Designing a nanobody against the TrpR-related protein YerC/YecD

The target was the TrpR-related protein YerC/YecD from Eubacteriales: MLKLFEVLARIDDEEECRALFEDLCTYAEIEKMEQRIACAQMLLDGETYNSIIEKTDISSATLSRVSRCIRHGSGGYSRVLAGLREEDDKC

The starting nanobody, numbered sequentially rather than by an antibody scheme, was: QVQLQESGGGLVQAGGSLRLSCKASGIIFSILDMTWYRQAPGKERELVALIFSDGGTVTVDSVKGRFTISRDNVQNTVYLEMNNLKPEDTAVYYCNAIDLPRDAEYWGQGTQVTVSS

Here is the predicted structure of the unmutated complex.
């Protein structure tokens, strides 16, 4: 009776996480999620929208989706990604 | 039924100006992010400018300072004001709307812009 997020929250190994997502998702779905995560990190790093469009092949739909989530979403990009970057800074 | 209709294209001399319009119907316009793309013959469609529902804008470097995107939520219309036009700007210009709450994307039929030298 485990639900999706209960399962995901218990994974602490990258290789097991990759294996589960490869079974849950198509290759194209994973690629879209990778693009969204990259876009979110660039926006959180303070890159301008123009810079992101010029440096990458990210579509306007992806940029709109990620930008809206950062501005008005559930805070998943901001809290999760910001937390990971702070951990990396602690050496 | 959602429809986007572009207008304002045509033939113009180099250095001239045009204003493109895209009127949206069948949808709540104020929540849309609106985009202009263009496609020249034999080339891939490329992003020109984007305006978010909150009014923030993006303009690609090749047209920055010459093109301005704007929106009128009363008229349900997005505009692309094009100044100092160059022959390289010749393309079919497409209006695109992104409705994130409904996970939907809509396209217009396009309007031809031709810049003669």

Nothing here was measured in an experiment; structures and binding outcomes alike were computed.

1. The first candidate carried I98P and L100G, both in CDR3, and it underperformed the starting design, our first reference, in silico. The binder's Ile98 had rested against target Ser60, Ala61 and Ser64, and its Leu100 against target Ser64, Arg65 and Arg68. The candidate could not be placed reliably, so its contacts were unknown. Proline constrains a backbone and glycine has no side chain, so the loop may have lost both shape and packing.

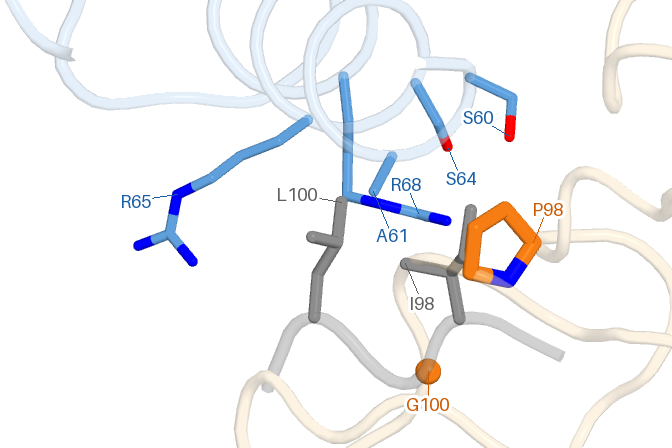
I98P and L100G near target Ser60, Ser64, Arg65 and Arg68, with old side chains gray, new ones orange and target residues blue. These views use one predicted model apiece and draw its polar contacts as dashes; the discussion ignores those that don't recur across predictions.

2. Next came D33H, L50H and N96H, one in each CDR. By the model, this candidate was far less likely to bind. The binder's Asp33 had hydrogen-bonded to target Ser64 and formed a salt bridge with Arg68, while its Leu50 met target Leu63 and its Asn96 grazed target Ser60. No dependable pose emerged, but losing a negative charge beside an arginine was a plausible cost.

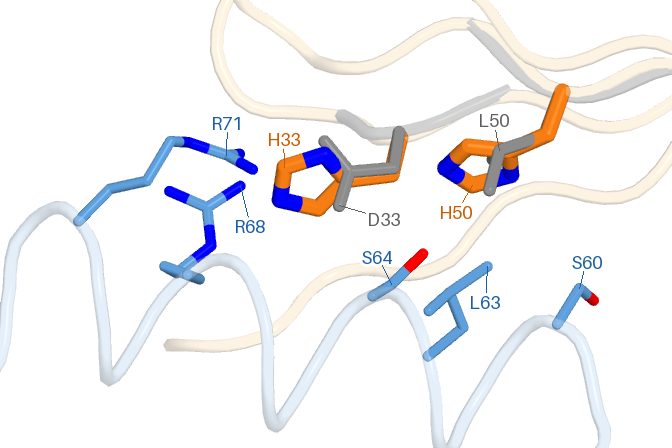
D33H and L50H, laid onto the reference pose, near target Leu63, Ser64 and Arg68.

3. With D54Y and V58L in CDR2 and I98Y in CDR3, the modelled interaction got weaker. The swaps removed the acid that paired with target Arg71 and enlarged side chains that lay against target Tyr49 and the helix around Ser64. Lost charge or crowding could have been responsible, though the new arrangement was uncertain.

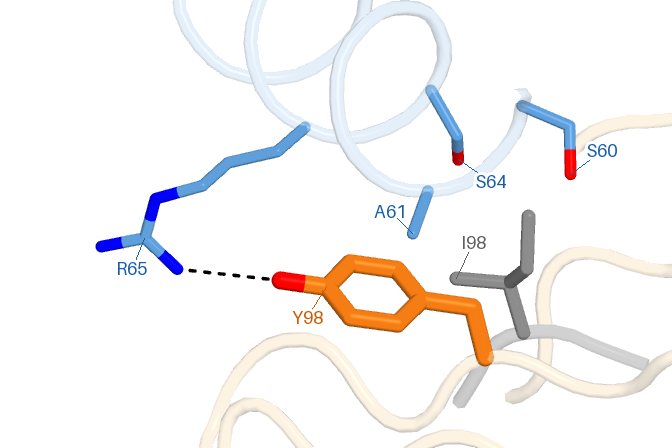
I98Y beside target Ser60, Ala61, Ser64 and Arg65.

4. Combining D33I in CDR1 with S53Y and D54H in CDR2 gave a candidate that greatly underperformed in silico. The binder's Asp33 and Asp54 had paired with target Arg68 and Arg71, respectively, and its Ser53 had only brushed that Arg68. There was no trustworthy complex to inspect, but stripping acids from this positive patch probably hurt.

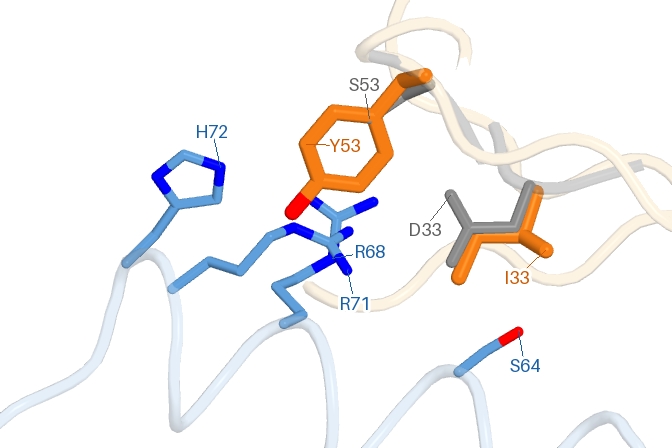
D33I and S53Y, superposed on the reference pose, near target Ser64, Arg68 and Arg71.

5. The swaps F52P in CDR2 and I98L in CDR3 made binding less likely, by the model. The binder's Phe52 had spread its ring across target Tyr49, Ser64, Ser67 and Arg71, a surface proline could hardly cover. With the pose unresolved, that loss could not be separated from the changed branching at binder position 98.

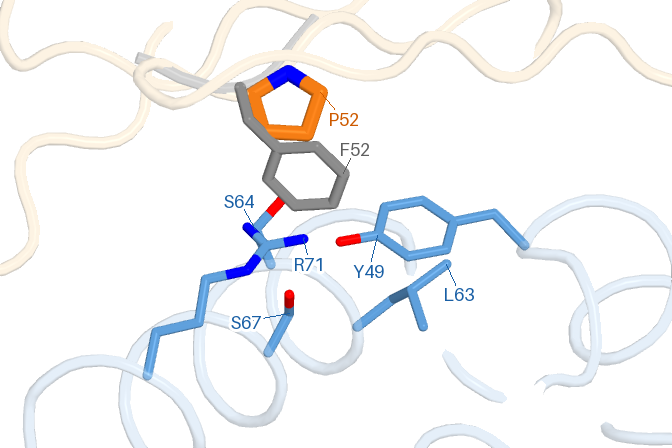
F52P facing target Tyr49, Ser64, Ser67 and Arg71.

6. This candidate joined S53V and V58L in CDR2 to I98T in CDR3, and the modelled interaction weakened. The binder's Val58 had leaned on target Tyr49, and leucine may have fitted there less neatly. Threonine also offered less nonpolar surface than isoleucine toward target Ala61. Both ideas remained inferences, since no reliable placement was found.

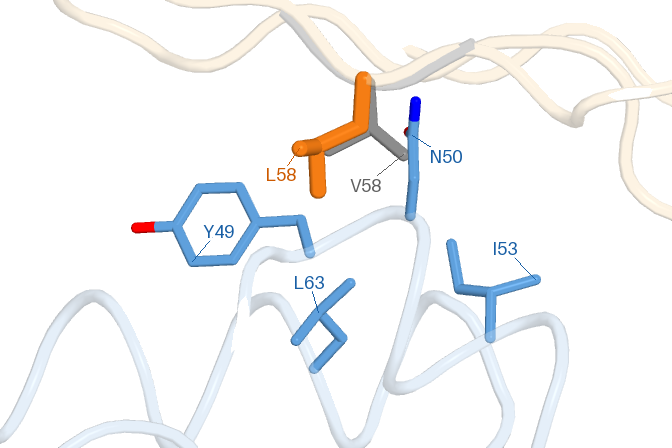
V58L, overlaid on the reference pose, near target Tyr49, Asn50 and Ile53.

7. A pair of CDR3 swaps, L100Y and E105V, underperformed in silico. The binder's Leu100 had lain against target Ser64, Arg65 and Arg68, while its Glu105 scarcely reached target Ala61. The new contacts could not be established. The tyrosine hydroxyl may have been awkward to accommodate, or losing an acid may have reduced attraction to this basic surface.

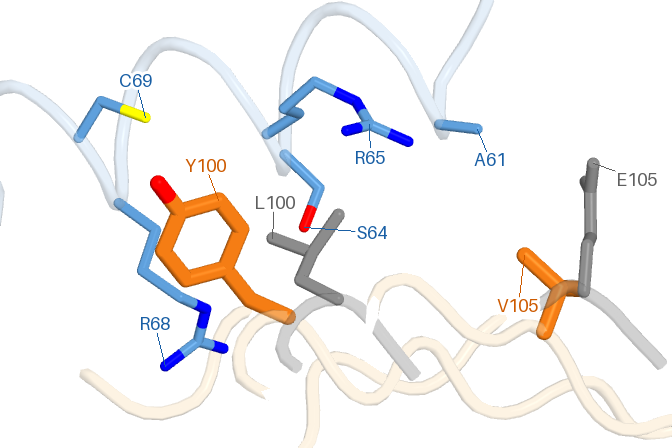
L100Y and E105V near target Ala61, Arg65 and Arg68.

8. Then came T57P in CDR2 with I98F and L100F in CDR3. The candidate outperformed the reference in silico. The binder's Phe98 kept target Ala61 and Ser64 and exchanged Ser60 for Arg65. Its Phe100 kept target Arg65 and Arg68, exchanged Ser64 for Cys69, and added a backbone hydrogen bond to Arg65. Elsewhere, binder Leu47 reached target Ser60, and binder Phe52 left target Arg71. Flat rings can lie well along arginine side chains, which may explain the gain, although binder Pro57 could have helped without any steady contact. All three swaps were carried forward as the new reference.

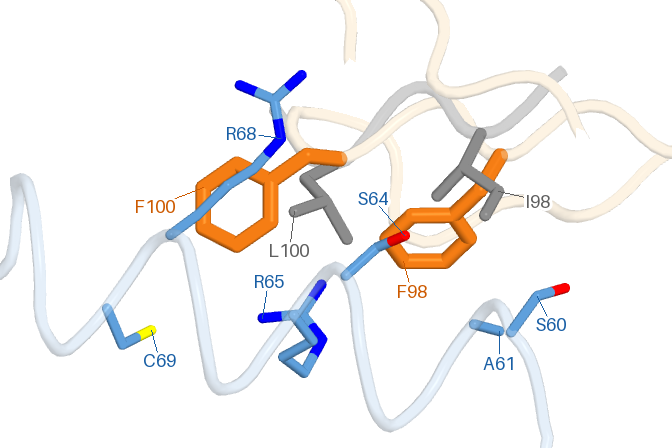
I98F and L100F against target Ala61, Ser64, Arg65, Arg68 and Cys69.

9. On that background, F52Y in CDR2 with N96L and E105H in CDR3 made the modelled interaction much weaker. In the reference, binder Asn96 hydrogen-bonded to target Ser60, which a leucine side chain cannot do. Tyrosine added a hydroxyl to a ring already set against target Tyr49, Ser64 and Ser67, and histidine replaced a peripheral acid. Without a credible pose, the cause stayed open.

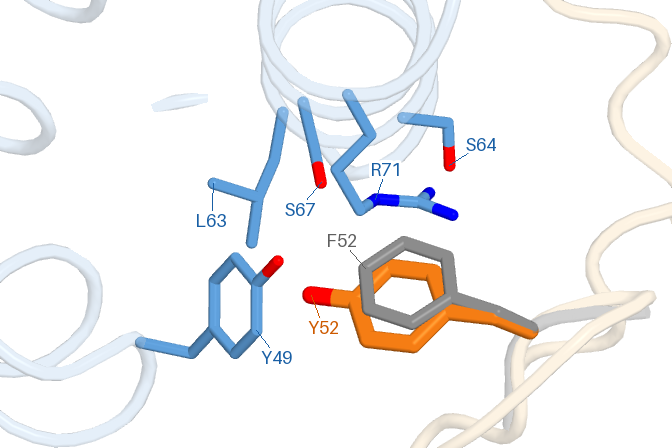
F52Y, laid onto the reference pose, among target Tyr49, Ser64 and Ser67.

10. With I31K in CDR1 and F98R in CDR3, the nanobody was far less likely to bind, by the model. Its Ile31 had made a backbone hydrogen bond to target Arg68, and its Phe98 had covered target Ala61, Ser64 and Arg65. The prediction settled on no clear complex, but both swaps brought positive charge toward arginines, suggesting repulsion.

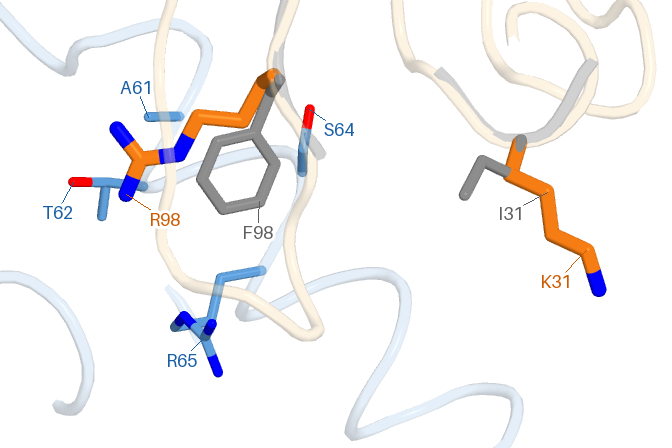
I31K and F98R, superposed on the reference pose, with target Ala61, Ser64 and Arg65.

11. The combination of F52M in CDR2 with F98L and E105Q in CDR3 underperformed by a wide margin in silico. It removed the rings lying on target Tyr49 and Ser67 on one side and Ala61 and Arg65 on the other, and neutralized an acid. The new geometry was uncertain, but hydrophobic character alone may not have replaced the shape of phenylalanine.

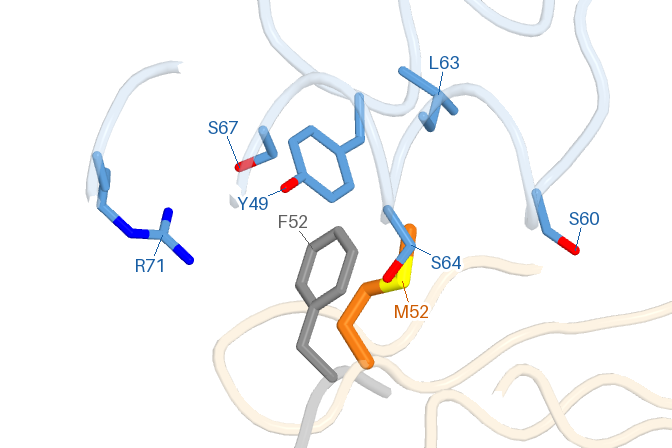
F52M near target Tyr49, Leu63, Ser64 and Ser67.

12. The next swaps were S53E in CDR2 and D99E in CDR3, and the modelled interaction got stronger. Binder Ser53 had hydrogen-bonded to target Arg68; the longer, charged glutamate lay along that arginine and formed salt bridges with it and target Arg71. This seemed the likelier source of the gain, since binder position 99 had no steady contact before or after, though neither swap was tested alone. Among other shifts, binder Asp103 gained a salt bridge to target Arg36, while binder Asn96 lost its hydrogen bond to target Ser60. Both swaps entered the reference.

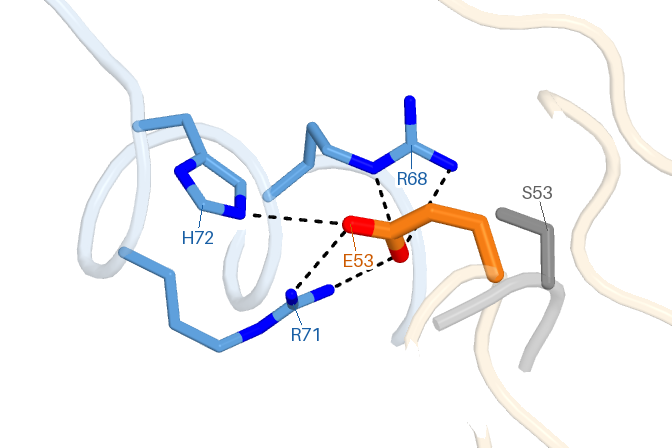
S53E beside target Arg68, Arg71 and His72.

13. Introducing I31V in CDR1 with L50N and F52Q in CDR2 left the candidate much less likely to bind, by the model. Binder Leu50 had touched target Ser60, and binder Phe52 had rested on target Tyr49 and Ser67. Polar amides probably supplied that packing poorly, although no firm pose was available to confirm it. The valine was chemically a milder change.

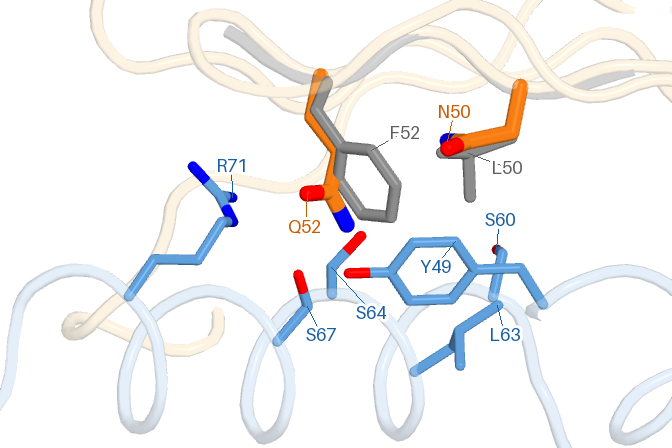
L50N and F52Q, overlaid on the reference pose, near target Tyr49, Ser60 and Ser67.

14. In CDR3, F98M and E105Q together greatly weakened the modelled interaction. Where binder Phe98 had spanned target Ala61, Ser64 and Arg65, methionine kept only Ala61, and binder Gln105 merely skimmed the same alanine on which glutamate had rested. Binder Phe52 regained target Ser64, but binder Thr35 and Tyr37 lost their packing on target Ser60, and Tyr37 its hydrogen bond to that serine's backbone. The replaced residues may therefore have helped seat the neighbouring interface.

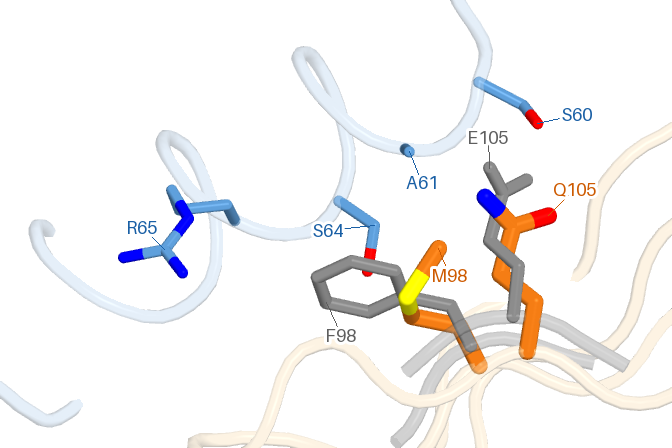
F98M and E105Q by target Ser60, Ala61, Ser64 and Arg65.

15. A candidate bearing F52V in CDR2 with N96L and D103W in CDR3 heavily underperformed in silico. Binder Asp103 had formed salt bridges with target Arg36 and Arg65, which bulky, neutral tryptophan could not replace. Valine also shortened the side chain facing target Tyr49 and Ser67, while binder Asn96 had been only marginally in contact. Lost charge and packing were likely costs, though the binding mode was undetermined.

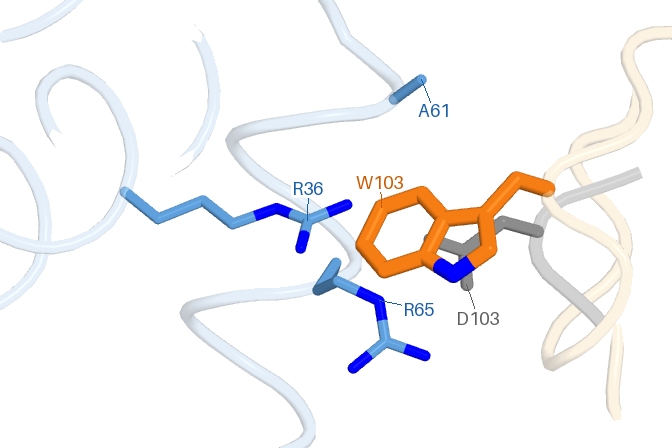
D103W, laid onto the reference pose, near target Arg36, Ala61 and Arg65.

16. The swaps I31D, G55D and P101D, one per CDR, made binding more likely, by the model. Binder Gly55 had made no steady contact, whereas Asp55 hydrogen-bonded to target Tyr49, formed a salt bridge with target Arg71 and nestled against both. Binder Asp31 retained the backbone hydrogen bond to target Arg68, while binder Asp101 lost the one proline had made to target Arg65. Nearby, binder Phe52 gained target Leu63 and Ser64, binder Asp54 hydrogen-bonded to target His72, and binder Leu50 left target Ser60. The contacts pointed to G55D, but the added negative charge overall may also have helped. This became the reference.

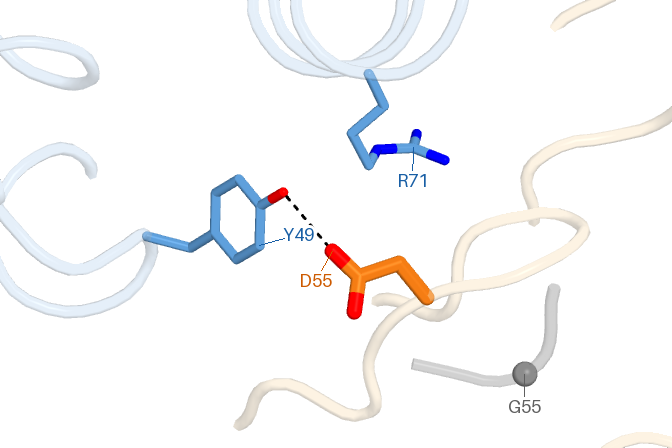
G55D beside target Tyr49 and Arg71, with the old binder laid onto the new pose.

17. Within CDR2, F52V and T59Y gave a weaker modelled interaction. The binder's Val52 still met target Tyr49 and Ser64 but no longer reached Leu63 or Ser67, while its Tyr59 preserved the backbone hydrogen bond to target Asn50. Binder Thr35 gained a hydrogen bond to target Ser60, yet binder Asp31 and Asp54 lost polar links to target Arg68, Arg71 and His72. The missing ring had perhaps helped position those acids.

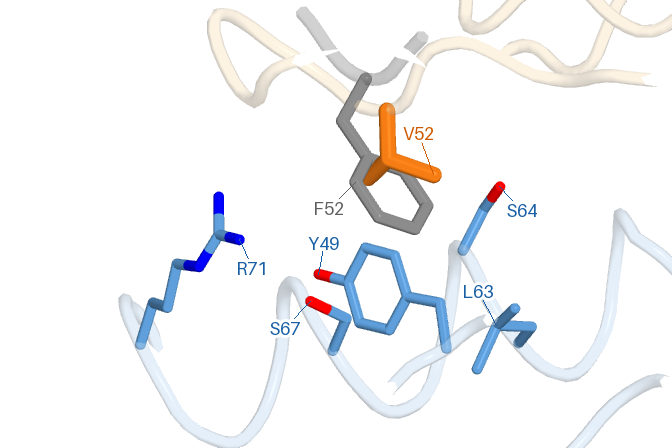
F52V among target Tyr49, Leu63, Ser64 and Ser67.

18. With F100L and D103M in CDR3, binding became far less likely, by the model. Binder Leu100 touched target Ser64 and Arg68 but gave up Arg65 and Cys69. Binder Met103 still lay against target Arg65, without the salt bridges to it and Arg36. Binder Asp31 and Glu53 also lost contacts with the target's arginines. Nonpolar contact was apparently a poor substitute for a ring and a charge together.

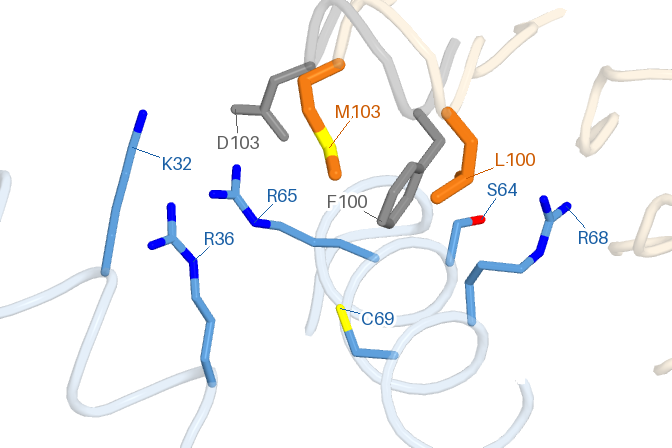
F100L and D103M near target Arg36, Arg65, Arg68 and Cys69.

19. The swaps E53S in CDR2 and F98I and F100L in CDR3 restored three starting residues, and the candidate underperformed sharply in silico. Binder Ser53 offered a hydrogen bond to target Arg68 in place of salt bridges. Binder Ile98 reached only target Ala61, and binder Leu100 regained target Ser64 but lost Cys69 and the backbone bond to Arg65. Binder Asp103 also let go of target Arg36. This supported the earlier swaps as a group, without ranking them.

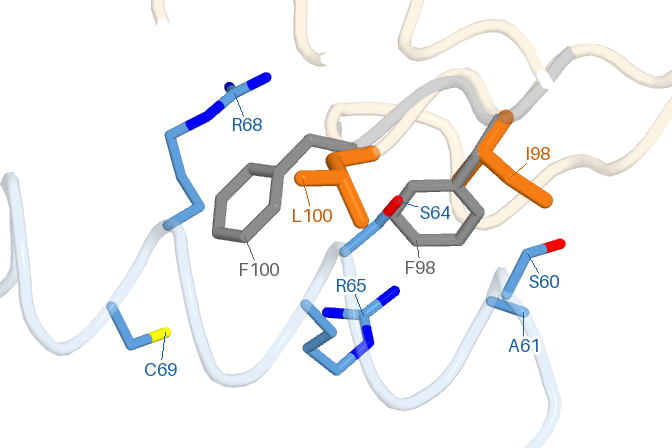
F98I and F100L against target Ala61, Ser64, Arg65, Arg68 and Cys69.

The best design was candidate 16, which carried I31D, S53E, G55D, T57P, I98F, D99E, L100F and P101D. It far outperformed the start in silico, and its interface was predicted with confidence. Its sequence was: QVQLQESGGGLVQAGGSLRLSCKASGIIFSDLDMTWYRQAPGKERELVALIFEDDGPVTVDSVKGRFTISRDNVQNTVYLEMNNLKPEDTAVYYCNAFEFDRDAEYWGQGTQVTVSS

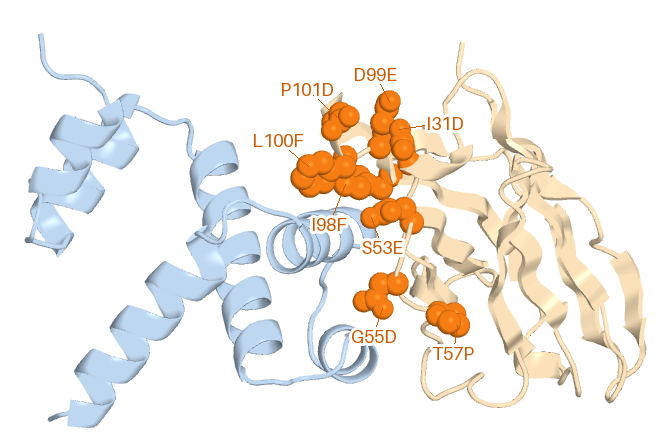
The whole final complex, with the target pale blue, the binder pale orange and side chains that differ from the start as orange spheres.

So what did this target want? The predictions favored acids facing its arginines: binder Asp33 and Glu53 at target Arg68, binder Glu53, Asp54 and Asp55 around target Arg71, and binder Asp103 at target Arg36 and Arg65. They also favored phenylalanine at binder position 52, against target Tyr49, Leu63, Ser64 and Ser67, and at binder positions 98 and 100, along the target helix from Ala61 to Cys69.

Around that core, binder Thr35, Asn96 and the framework residues Tyr37 and Leu47 held target Ser60, with the asparagine and tyrosine supplying hydrogen bonds. Binder Val58 and Glu105 rested on target Tyr49 and Ala61, respectively. The framework contacts were never varied, so their preferences remained untested.

The predictions disfavored removing the paired acids, adding positive charge near the arginines, and replacing the phenylalanines with smaller, flexible or polar side chains. Even tyrosine at those three positions appeared only in candidates that underperformed. Because every candidate combined swaps, the evidence was firmer for the overall pattern than for any single residue: phenylalanine rings lying on the target's helices, surrounded by carboxylates that could reach its arginines.